# Designing a nanobody against a cellobiose-specific IIA component

The target is the PTS system cellobiose-specific IIA component from Chloroflexota.

Target sequence: MTDFNEWEQTLFQLILHAGSARSFAKEAAEYAENYQWEDAEKSLQQANDEQTQAHKINTSIITKAARGEDVPFSVLLVHSLDLLMLAWAEIDNTEQVIRMNKRIETLEKEVAKCQNQQSKK

Starting nanobody, numbered sequentially along the chain: QVQLQESGGGLVQAGGSLRLSCAASGNSRIINNAGWYRQAPGKEREFVAAIIEDGSTYYADSVKGRFTISRDNAKNTVYLQMNSLKPEDTAVYYCASGAKGYWGQGTQVTVSS

Co-folded model of the target and the binder:
Amino acid sequence: MTDFNEWEQTLFQLILHAGSARSFAKEAAEYAENYQWEDAEKSLQQANDEQTQAHKINTSIITKAARGEDVPFSVLLVHSLDLLMLAWAEIDNTEQVIRMNKRIETLEKEVAKCQNQQSKK
Amino acid sequence: QVQLQESGGGLVQAGGSLRLSCAASGNSRIINNAGWYRQAPGKEREFVAAIIEDGSTYYADSVKGRFTISRDNAKNTVYLQMNSLKPEDTAVYYCASGAKGYWGQGTQVTVSS
């Protein structure tokens, strides 16, 4: 049974999970910018866990629509789906931030080696 | 080891007000996307209000205009201001983060007619 209160609860669960995924992805990027790799990985895992929950809810909505079941259209539905897409993009972006900061850390260490050798000689 | 702790429930006459608080311990990002749910005896848990990271708020139609959700990041706390309370608002109110493992124990709100 799909009454309107259960439909709203489904959409708000999607919104909360997608929003949380974005928050954890931002946290992972911040850890990566400080070269805190274990903390970055933990936060990224939390982001992926939240995105998985949001994706499951989205899949159930798509399945109902594909069956021809009544899926009420609303601004809230559109907004919830937009937040889901933003969460996916933010996780992908955070993964790029992690990769780039690993390269930056390596380069900073090599520059420091060159500066130390220059000053000692 | 994130914990959510609700407070502020109680008995109130119809037309009265209560303010619920949800204090989070541990990761401060837990309340960036948080909500309130309620469960009356013999009914399924239902959505009440949510606040997300950008400050946008969402409300169930049954509480819109009467309840206000807000957040204080410095105190790591989410609030639900409940005005013009009705007997049908009687329920246990739960604070939740988006992660399914982050729910409080609930606080009872009873509205007498």
């Amino acid at each position: 049974m799909t009454d309107f209160n259960e439909w709203e609860q489904t959409l708000f669960q999607l919104i909360l999970h997608a929003g949380s995924a974005r928050s954890f992805a931002k946290e992972a990027a911040e850890y990566a910018e400080n070269y805190q790799w274990e903390d970055a990985e933990k936060s990224l895992q939390q982001a992926n866990d939240e995105q998985t929950q949001a994706h499951k809810i989205n899949t159930s909505i798509i399945t109902k629509a594909a069956r021809g079941e009544d899926v009420p259209f609303s601004v809230l539905l559109v907004h919830s789906l937009d937040l889901l897409m933003l969460a996916w993009a933010e996780i992908d972006n955070t993964e790029q931030v992690i990769r780039m900061n690993k390269r930056i850390e390596t380069l900073e260490k090599e520059v420091a080696k060159c500066q130390n050798q220059q000053s000692k000689k | 080891q994130v914990q959510l702790q609700e407070s502020g429930g109680g008995l109130v006459q119809a037309g009265g007000s209560l303010r619920l608080s949800c204090a989070a311990s541990g990761n401060s990002r837990i309340i960036n996307n948080a909500g309130w749910y309620r469960q009356a005896p013999g009914k399924e848990r239902e959505f009440v209000a949510a606040i997300i990271e950008d400050g946008s708020t969402y409300y169930a139609d049954s509480v819109k205009g009467r309840f206000t959700i807000s957040r204080d990041n410095a105190k790591n706390t989410v609030y639900l201001q409940m005005n013009s309370l009705k007997p049908e608002d009687t329920a246990v109110y739960y604070c939740a983060s988006g992660a399914k493992g982050y729910w409080g124990q609930g606080t009872q709100v009873t509205v007498s007619s």

All structures and binding outcomes here come from computation, and none has been measured.

## Design 1

Problem: In the binder, G35 of CDR1 grazes target L16, E53 of CDR2 forms a salt bridge with target K26, and the backbone of G98 in CDR3 hydrogen-bonds to target H17. What does G35Y + E53T + G98V do?

Solution: It ranks far worse than the start, which remains the running best. No reliable pose emerges, so crowding at the former glycines and loss of the salt bridge are only possible explanations.

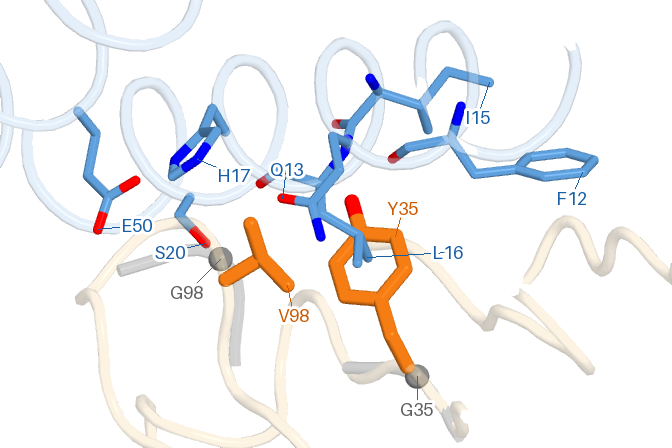
G98V and G35Y laid onto the earlier pose near target L16 and H17, with old side chains gray, new ones orange and target residues blue. The close-ups each come from a single predicted structure, whose polar contacts are dashed; some don't hold up in repeat predictions, and the text doesn't count them.

## Design 2

Problem: Binder N32 in CDR1 only brushes target S23, and G98 has no side chain to offer. How does N32D + G98R fare?

Solution: Predicted binding is improved, and this becomes the running best. D32 packs against and hydrogen-bonds to target S23. R98 also bonds to S23, lies against target F24 and forms a salt bridge with target E27. Arginine's long stem and charged tip plausibly suit an aromatic ring beside an acid, though either replacement may contribute.

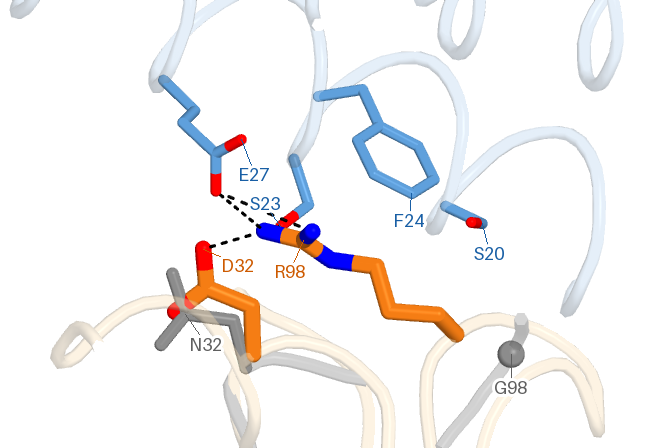
G98R and N32D near target S23, F24 and E27, with the old binder laid onto the new pose.

## Design 3

Problem: Binder S28 in CDR1 has no stable partner, while D32 and R98 engage target S23, F24 and E27. What follows from S28T + D32N + R98G?

Solution: The modelled interface deteriorates, so design 2 stays. T28 finds no partner, N32 hardly reaches S23, and G98 returns to its backbone bond with target H17. Undoing the previous pair probably explains the decline.

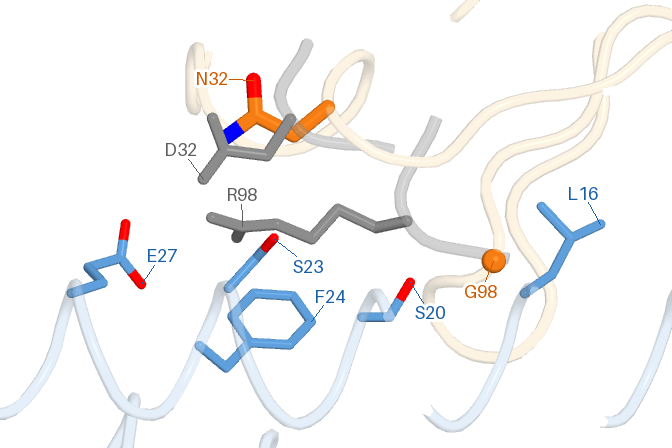
R98G and D32N beside target S23, F24 and E27.

## Design 4

Problem: Binder Y58 in CDR2 contacts target F12, I15, L76 and H79, hydrogen-bonding to the last. In CDR3, A99 rests on target L16 and H17, and G101 makes no lasting contact. Does Y58L + A99H + G101N help or hurt?

Solution: The trio is predicted to boost binding and becomes the running best. L58 gives up L76 and H79 but covers the hydrophobic patch of F12, I15 and L16. H99 keeps alanine's packing and adds hydrogen bonds to target Q13 and H17, while N101 meets target F24 and bonds to target E50. All three look chemically well matched, and the credit cannot be divided.

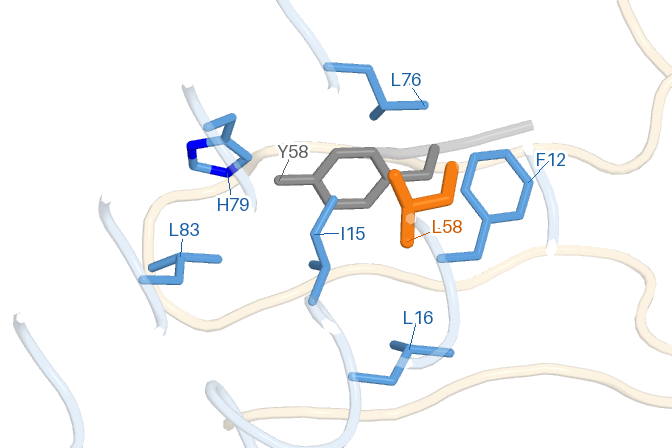
Y58L among target F12, I15, L16, L76 and H79.

## Design 5

Problem: Binder N33 in CDR1 hydrogen-bonds to the backbone of target L16 and sits against target G19. Y59 in CDR2 skims target F12. What happens with N33G + Y59G?

Solution: Predicted binding is sharply reduced, with no dependable pose, and design 4 stands. Removing asparagine's hold on the helix backbone may matter, as may the flexibility that glycines introduce.

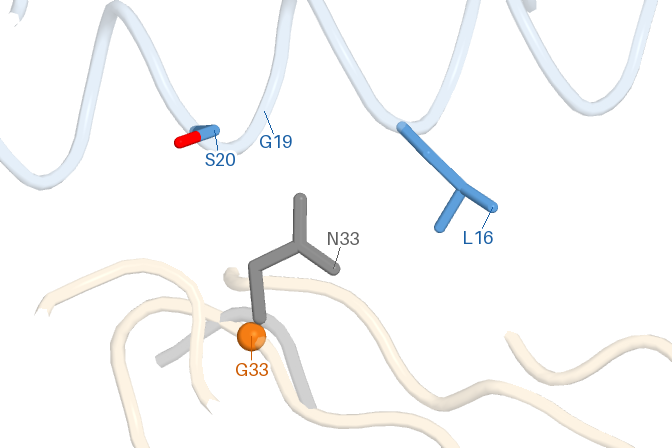
N33G laid onto the earlier pose near target L16, G19 and S20.

## Design 6

Problem: Binder I30 in CDR1 now lacks a steady contact, and S56 in CDR2 hydrogen-bonds to target H79. What is the effect of I30S + S56T?

Solution: This design ranks better and takes over as the running best. S30 also stays free, while T56 keeps the bond and adds packing on H79, probably through its extra methyl group. Binder D54 gains a hydrogen bond to H79 too, as do binder H99 to target S20 and binder Y102 to target Q46. Either replacement could be responsible.

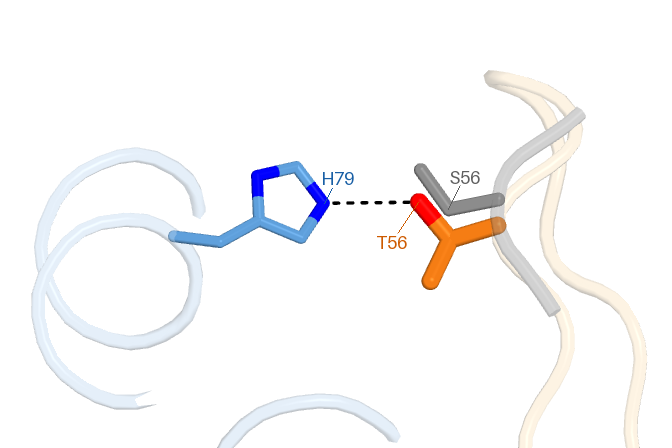
S56T next to target H79.

## Design 7

Problem: In the binder's CDR2, A50 and Y59 lightly touch target L16 and F12, respectively. R98 spans target S20, S23, F24 and E27. How does A50H + Y59I + R98F compare?

Solution: It is predicted to be severely damaging, leaving design 6 ahead. The pose shifts: H50 bonds to target H79, I59 has no stable contact, and F98 moves onto target F12, I15 and L16. The new hydrophobic packing apparently cannot compensate for losses that include the E27 salt bridge and binder L58's contact with L16.

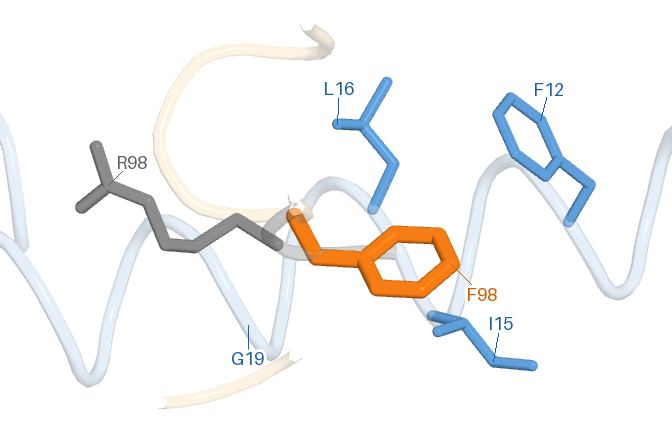
R98F near target F12, I15, L16 and G19, with the old binder laid onto the new pose.

## Design 8

Problem: Binder I52 in CDR2 leans on target I15. H99 packs against target L16 and H17 and bonds to target Q13 and S20. Where does I52F + H99S land?

Solution: It ranks far worse than design 6, which is kept. F52 still meets I15. S99 retains L16 and S20 and bonds to target E50, but loses Q13 and H17. Binder D54 and T56 also lose their bonds to target H79, perhaps because the larger F52 displaces their loop.

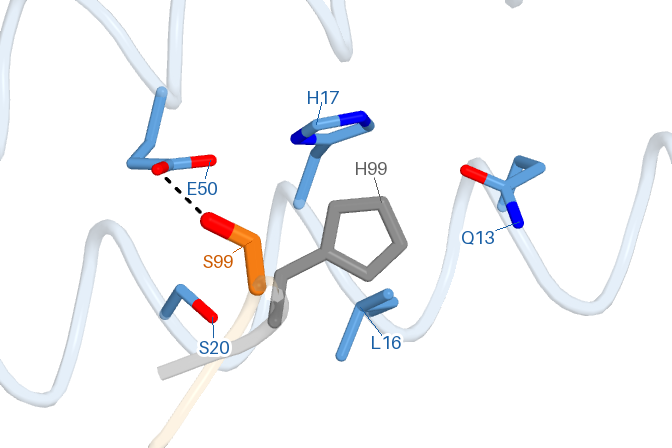
H99S with target Q13, L16, H17, S20 and E50.

## Design 9

Problem: Take the same binder residues, I52 on target I15 and H99 among target Q13, L16, H17 and S20. What about I52Y + H99Q?

Solution: The modelled interface deteriorates greatly, and design 6 holds. In a different pose, Y52 covers target F12, I15 and L16, while Q99 moves to target S23 and F24. An aromatic ring at 52, the missing histidine, or both may unsettle the earlier arrangement.

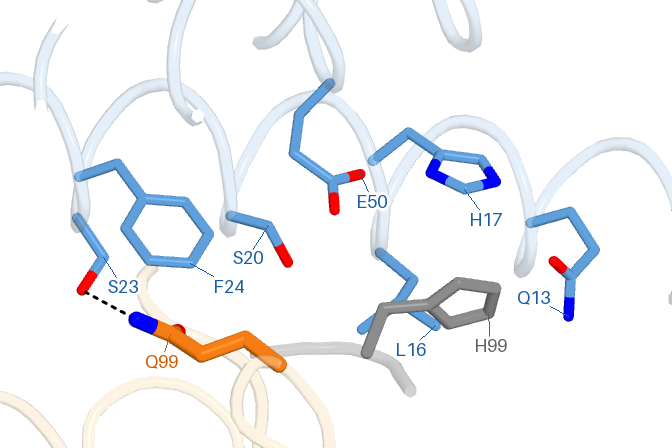
H99Q with target Q13, L16, H17, S20, S23 and F24.

## Design 10

Problem: Binder D32 hydrogen-bonds to target S23, and D54 in CDR2 does the same with target H79. What comes of D32T + D54Q?

Solution: The pair is predicted to diminish binding greatly, so design 6 remains. Without a trustworthy pose, contacts cannot explain this, although both replacements remove a short, charged hydrogen-bond acceptor.

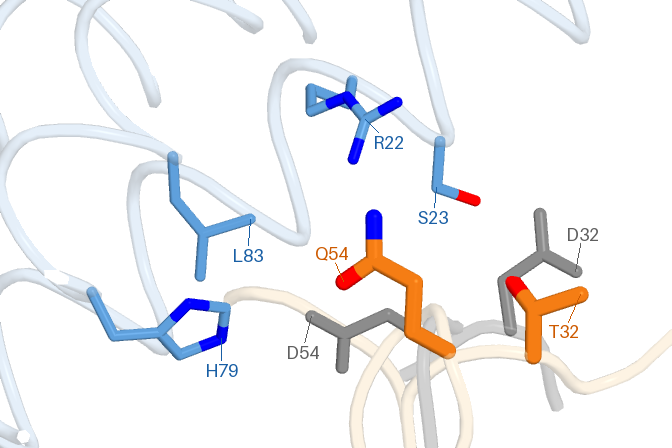
D54Q and D32T laid onto the earlier pose near target R22, S23 and H79.

## Design 11

Problem: Binder R29 in CDR1 lies along target K26, E27 and E30, forming a salt bridge with E30 despite the nearby positive charge of K26. R98 pairs with E27, and H99 bonds to target Q13. How does R29S + R98L + H99D perform?

Solution: Predicted binding is much reduced, and the running best is unchanged. In a shifted pose, S29 bonds to E27, L98 touches target L16, and D99 rests on target S20. Both arginine salt bridges vanish, and the more negative binder probably suits this glutamate-bearing surface poorly.

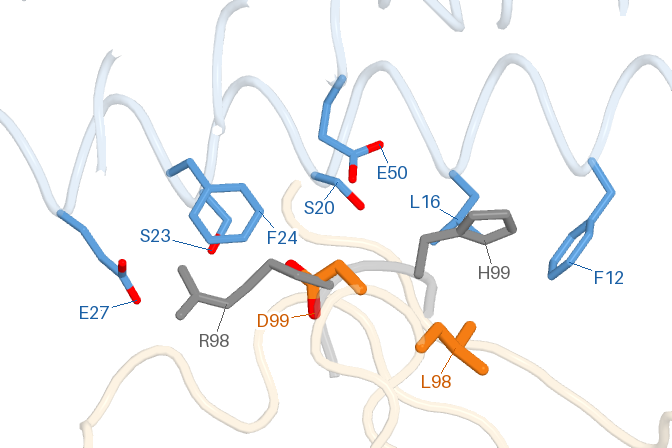
H99D and R98L near target L16, S20, S23, F24 and E27.

## Design 12

Problem: Binder L58 covers target F12, I15 and L16. Y102 in CDR3 lies on target F24 and hydrogen-bonds to target Q46. What does L58Y + Y102R bring?

Solution: It ranks worse, so design 6 stays. Y58 regains target L76 and H79 but leaves L16, and binder D54 loses its H79 bond. R102 makes no steady contact, suggesting that tyrosine's ring and hydroxyl fit that site better.

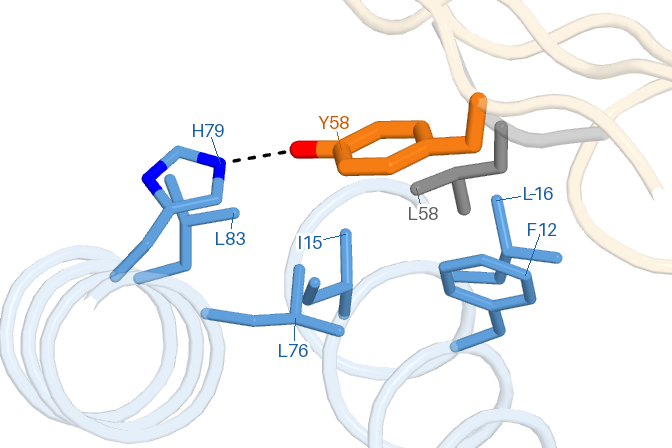
L58Y beside target F12, I15, L16, L76 and H79.

## Design 13

Problem: Binder A50 is at the fringe of target L16, and R98 reaches across target F24 to E27. How does the model treat A50Y + R98Y?

Solution: The replacements are predicted to be highly damaging and are dropped. No credible pose is found. As in design 7, a ring at 50 accompanies the loss of arginine at 98, so crowding and the missing charge cannot be told apart.

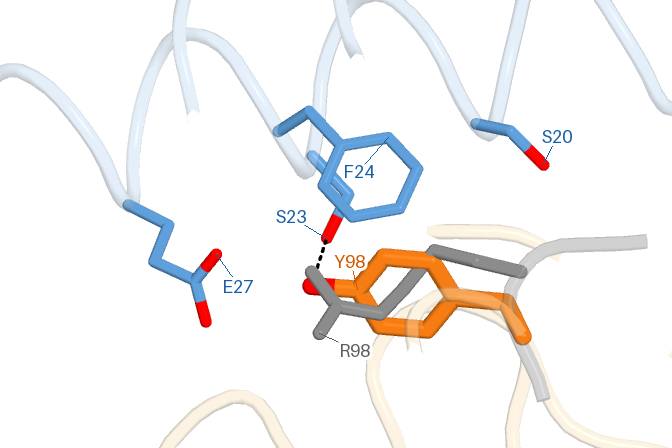
R98Y near target S20, S23, F24 and E27.

## Design 14

Problem: Binder R29 forms a salt bridge with target E30, I52 contacts target I15, and L58 contacts target F12, I15 and L16. What results from R29H + I52E + L58I?

Solution: The modelled interface deteriorates markedly, and design 6 is retained. H29 touches target K26 and makes a backbone bond to target S23, but loses E30. E52 bonds to target H79 while placing a charge beside hydrophobic I15, and I58 keeps only F12. Binder D32 also lets go of S23. These losses likely outweigh the new bonds.

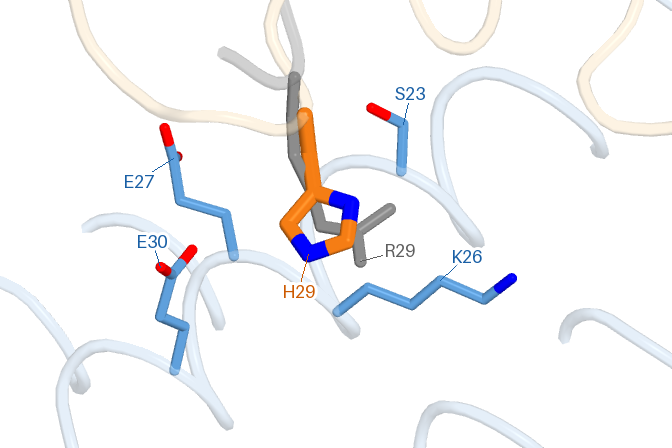
R29H with target S23, K26, E27 and E30.

## Design 15

Problem: Binder D54 and T56 both bond to target H79, and L58 sits on the hydrophobic patch around target F12. What is expected of D54Y + T56A + L58E?

Solution: It ranks far worse, and design 6 keeps its place. Y54 turns to target R22 and A56 has no lasting partner, so both abandon H79. E58 retains only F12 from the patch and approaches target E8, where like charges probably repel.

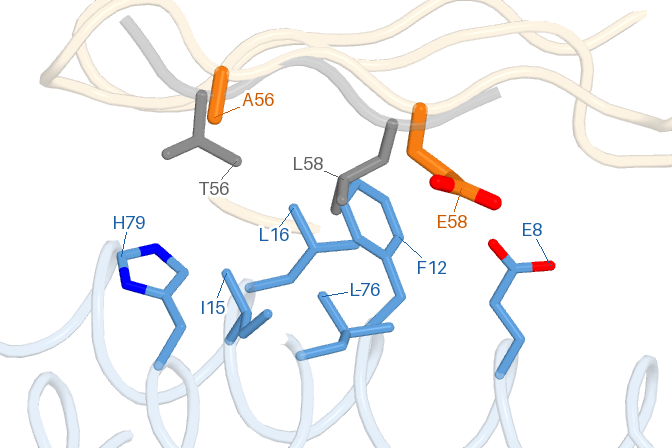
L58E and T56A near target E8, F12, I15, L16 and H79.

## Design 16

Problem: Binder D32 both bonds to and packs against target S23, while L58 touches target F12, I15 and L16. How does D32S + L58Y turn out?

Solution: Predicted binding is greatly reduced, and neither replacement is kept. S32 preserves the bond but not the packing. Y58 again trades L16 for target L76 and H79, and binder D54 and T56 lose their H79 bonds. As in design 12, tyrosine may compete with its neighbours for that histidine.

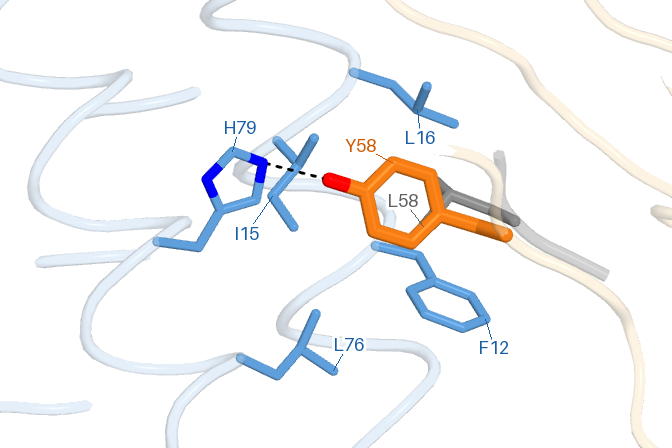
L58Y against target F12, I15, L16, L76 and H79.

## What this target wants from a binder

Design 6 is the overall best, carrying I30S + N32D + S56T + Y58L + G98R + A99H + G101N. It ranks far better than the start, with moderate confidence in its modelled interface.

Its sequence: QVQLQESGGGLVQAGGSLRLSCAASGNSRSIDNAGWYRQAPGKEREFVAAIIEDGTTLYADSVKGRFTISRDNAKNTVYLQMNSLKPEDTAVYYCASRHKNYWGQGTQVTVSS

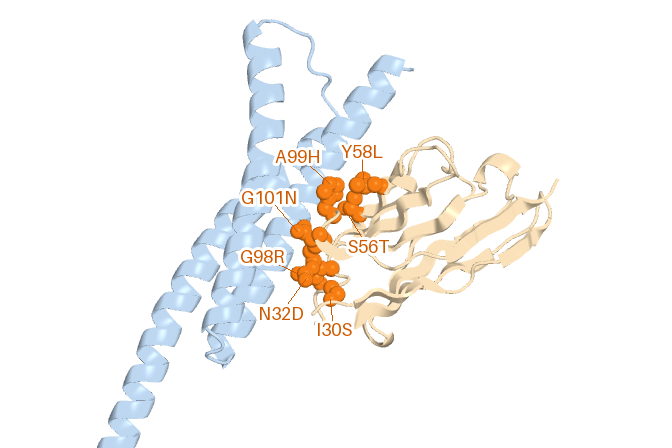
The whole final complex, with the target pale blue, the binder pale orange and side chains that differ from the start as orange spheres.

The predictions favor compact aliphatic side chains, binder I52 and L58, on the target's F12, I15 and L16 patch. They favor opposite charges along the helix, with binder R98, R29 and E53 facing target E27, E30 and K26. Short polar groups supply hydrogen bonds: binder D32 to target S23, N33 to the target backbone at G19, and D54 and T56 to target H79. In CDR3, H99 fits by target Q13, L16 and H17, while N101 and Y102 pack on target F24 and bond to target E50 and Q46.

The predictions disfavor rings at binder 50 and 52, acids on the hydrophobic patch, a return to tyrosine at 58, and giving up R98 or H99. Because replacements always came in groups, each single-position preference remains an inference.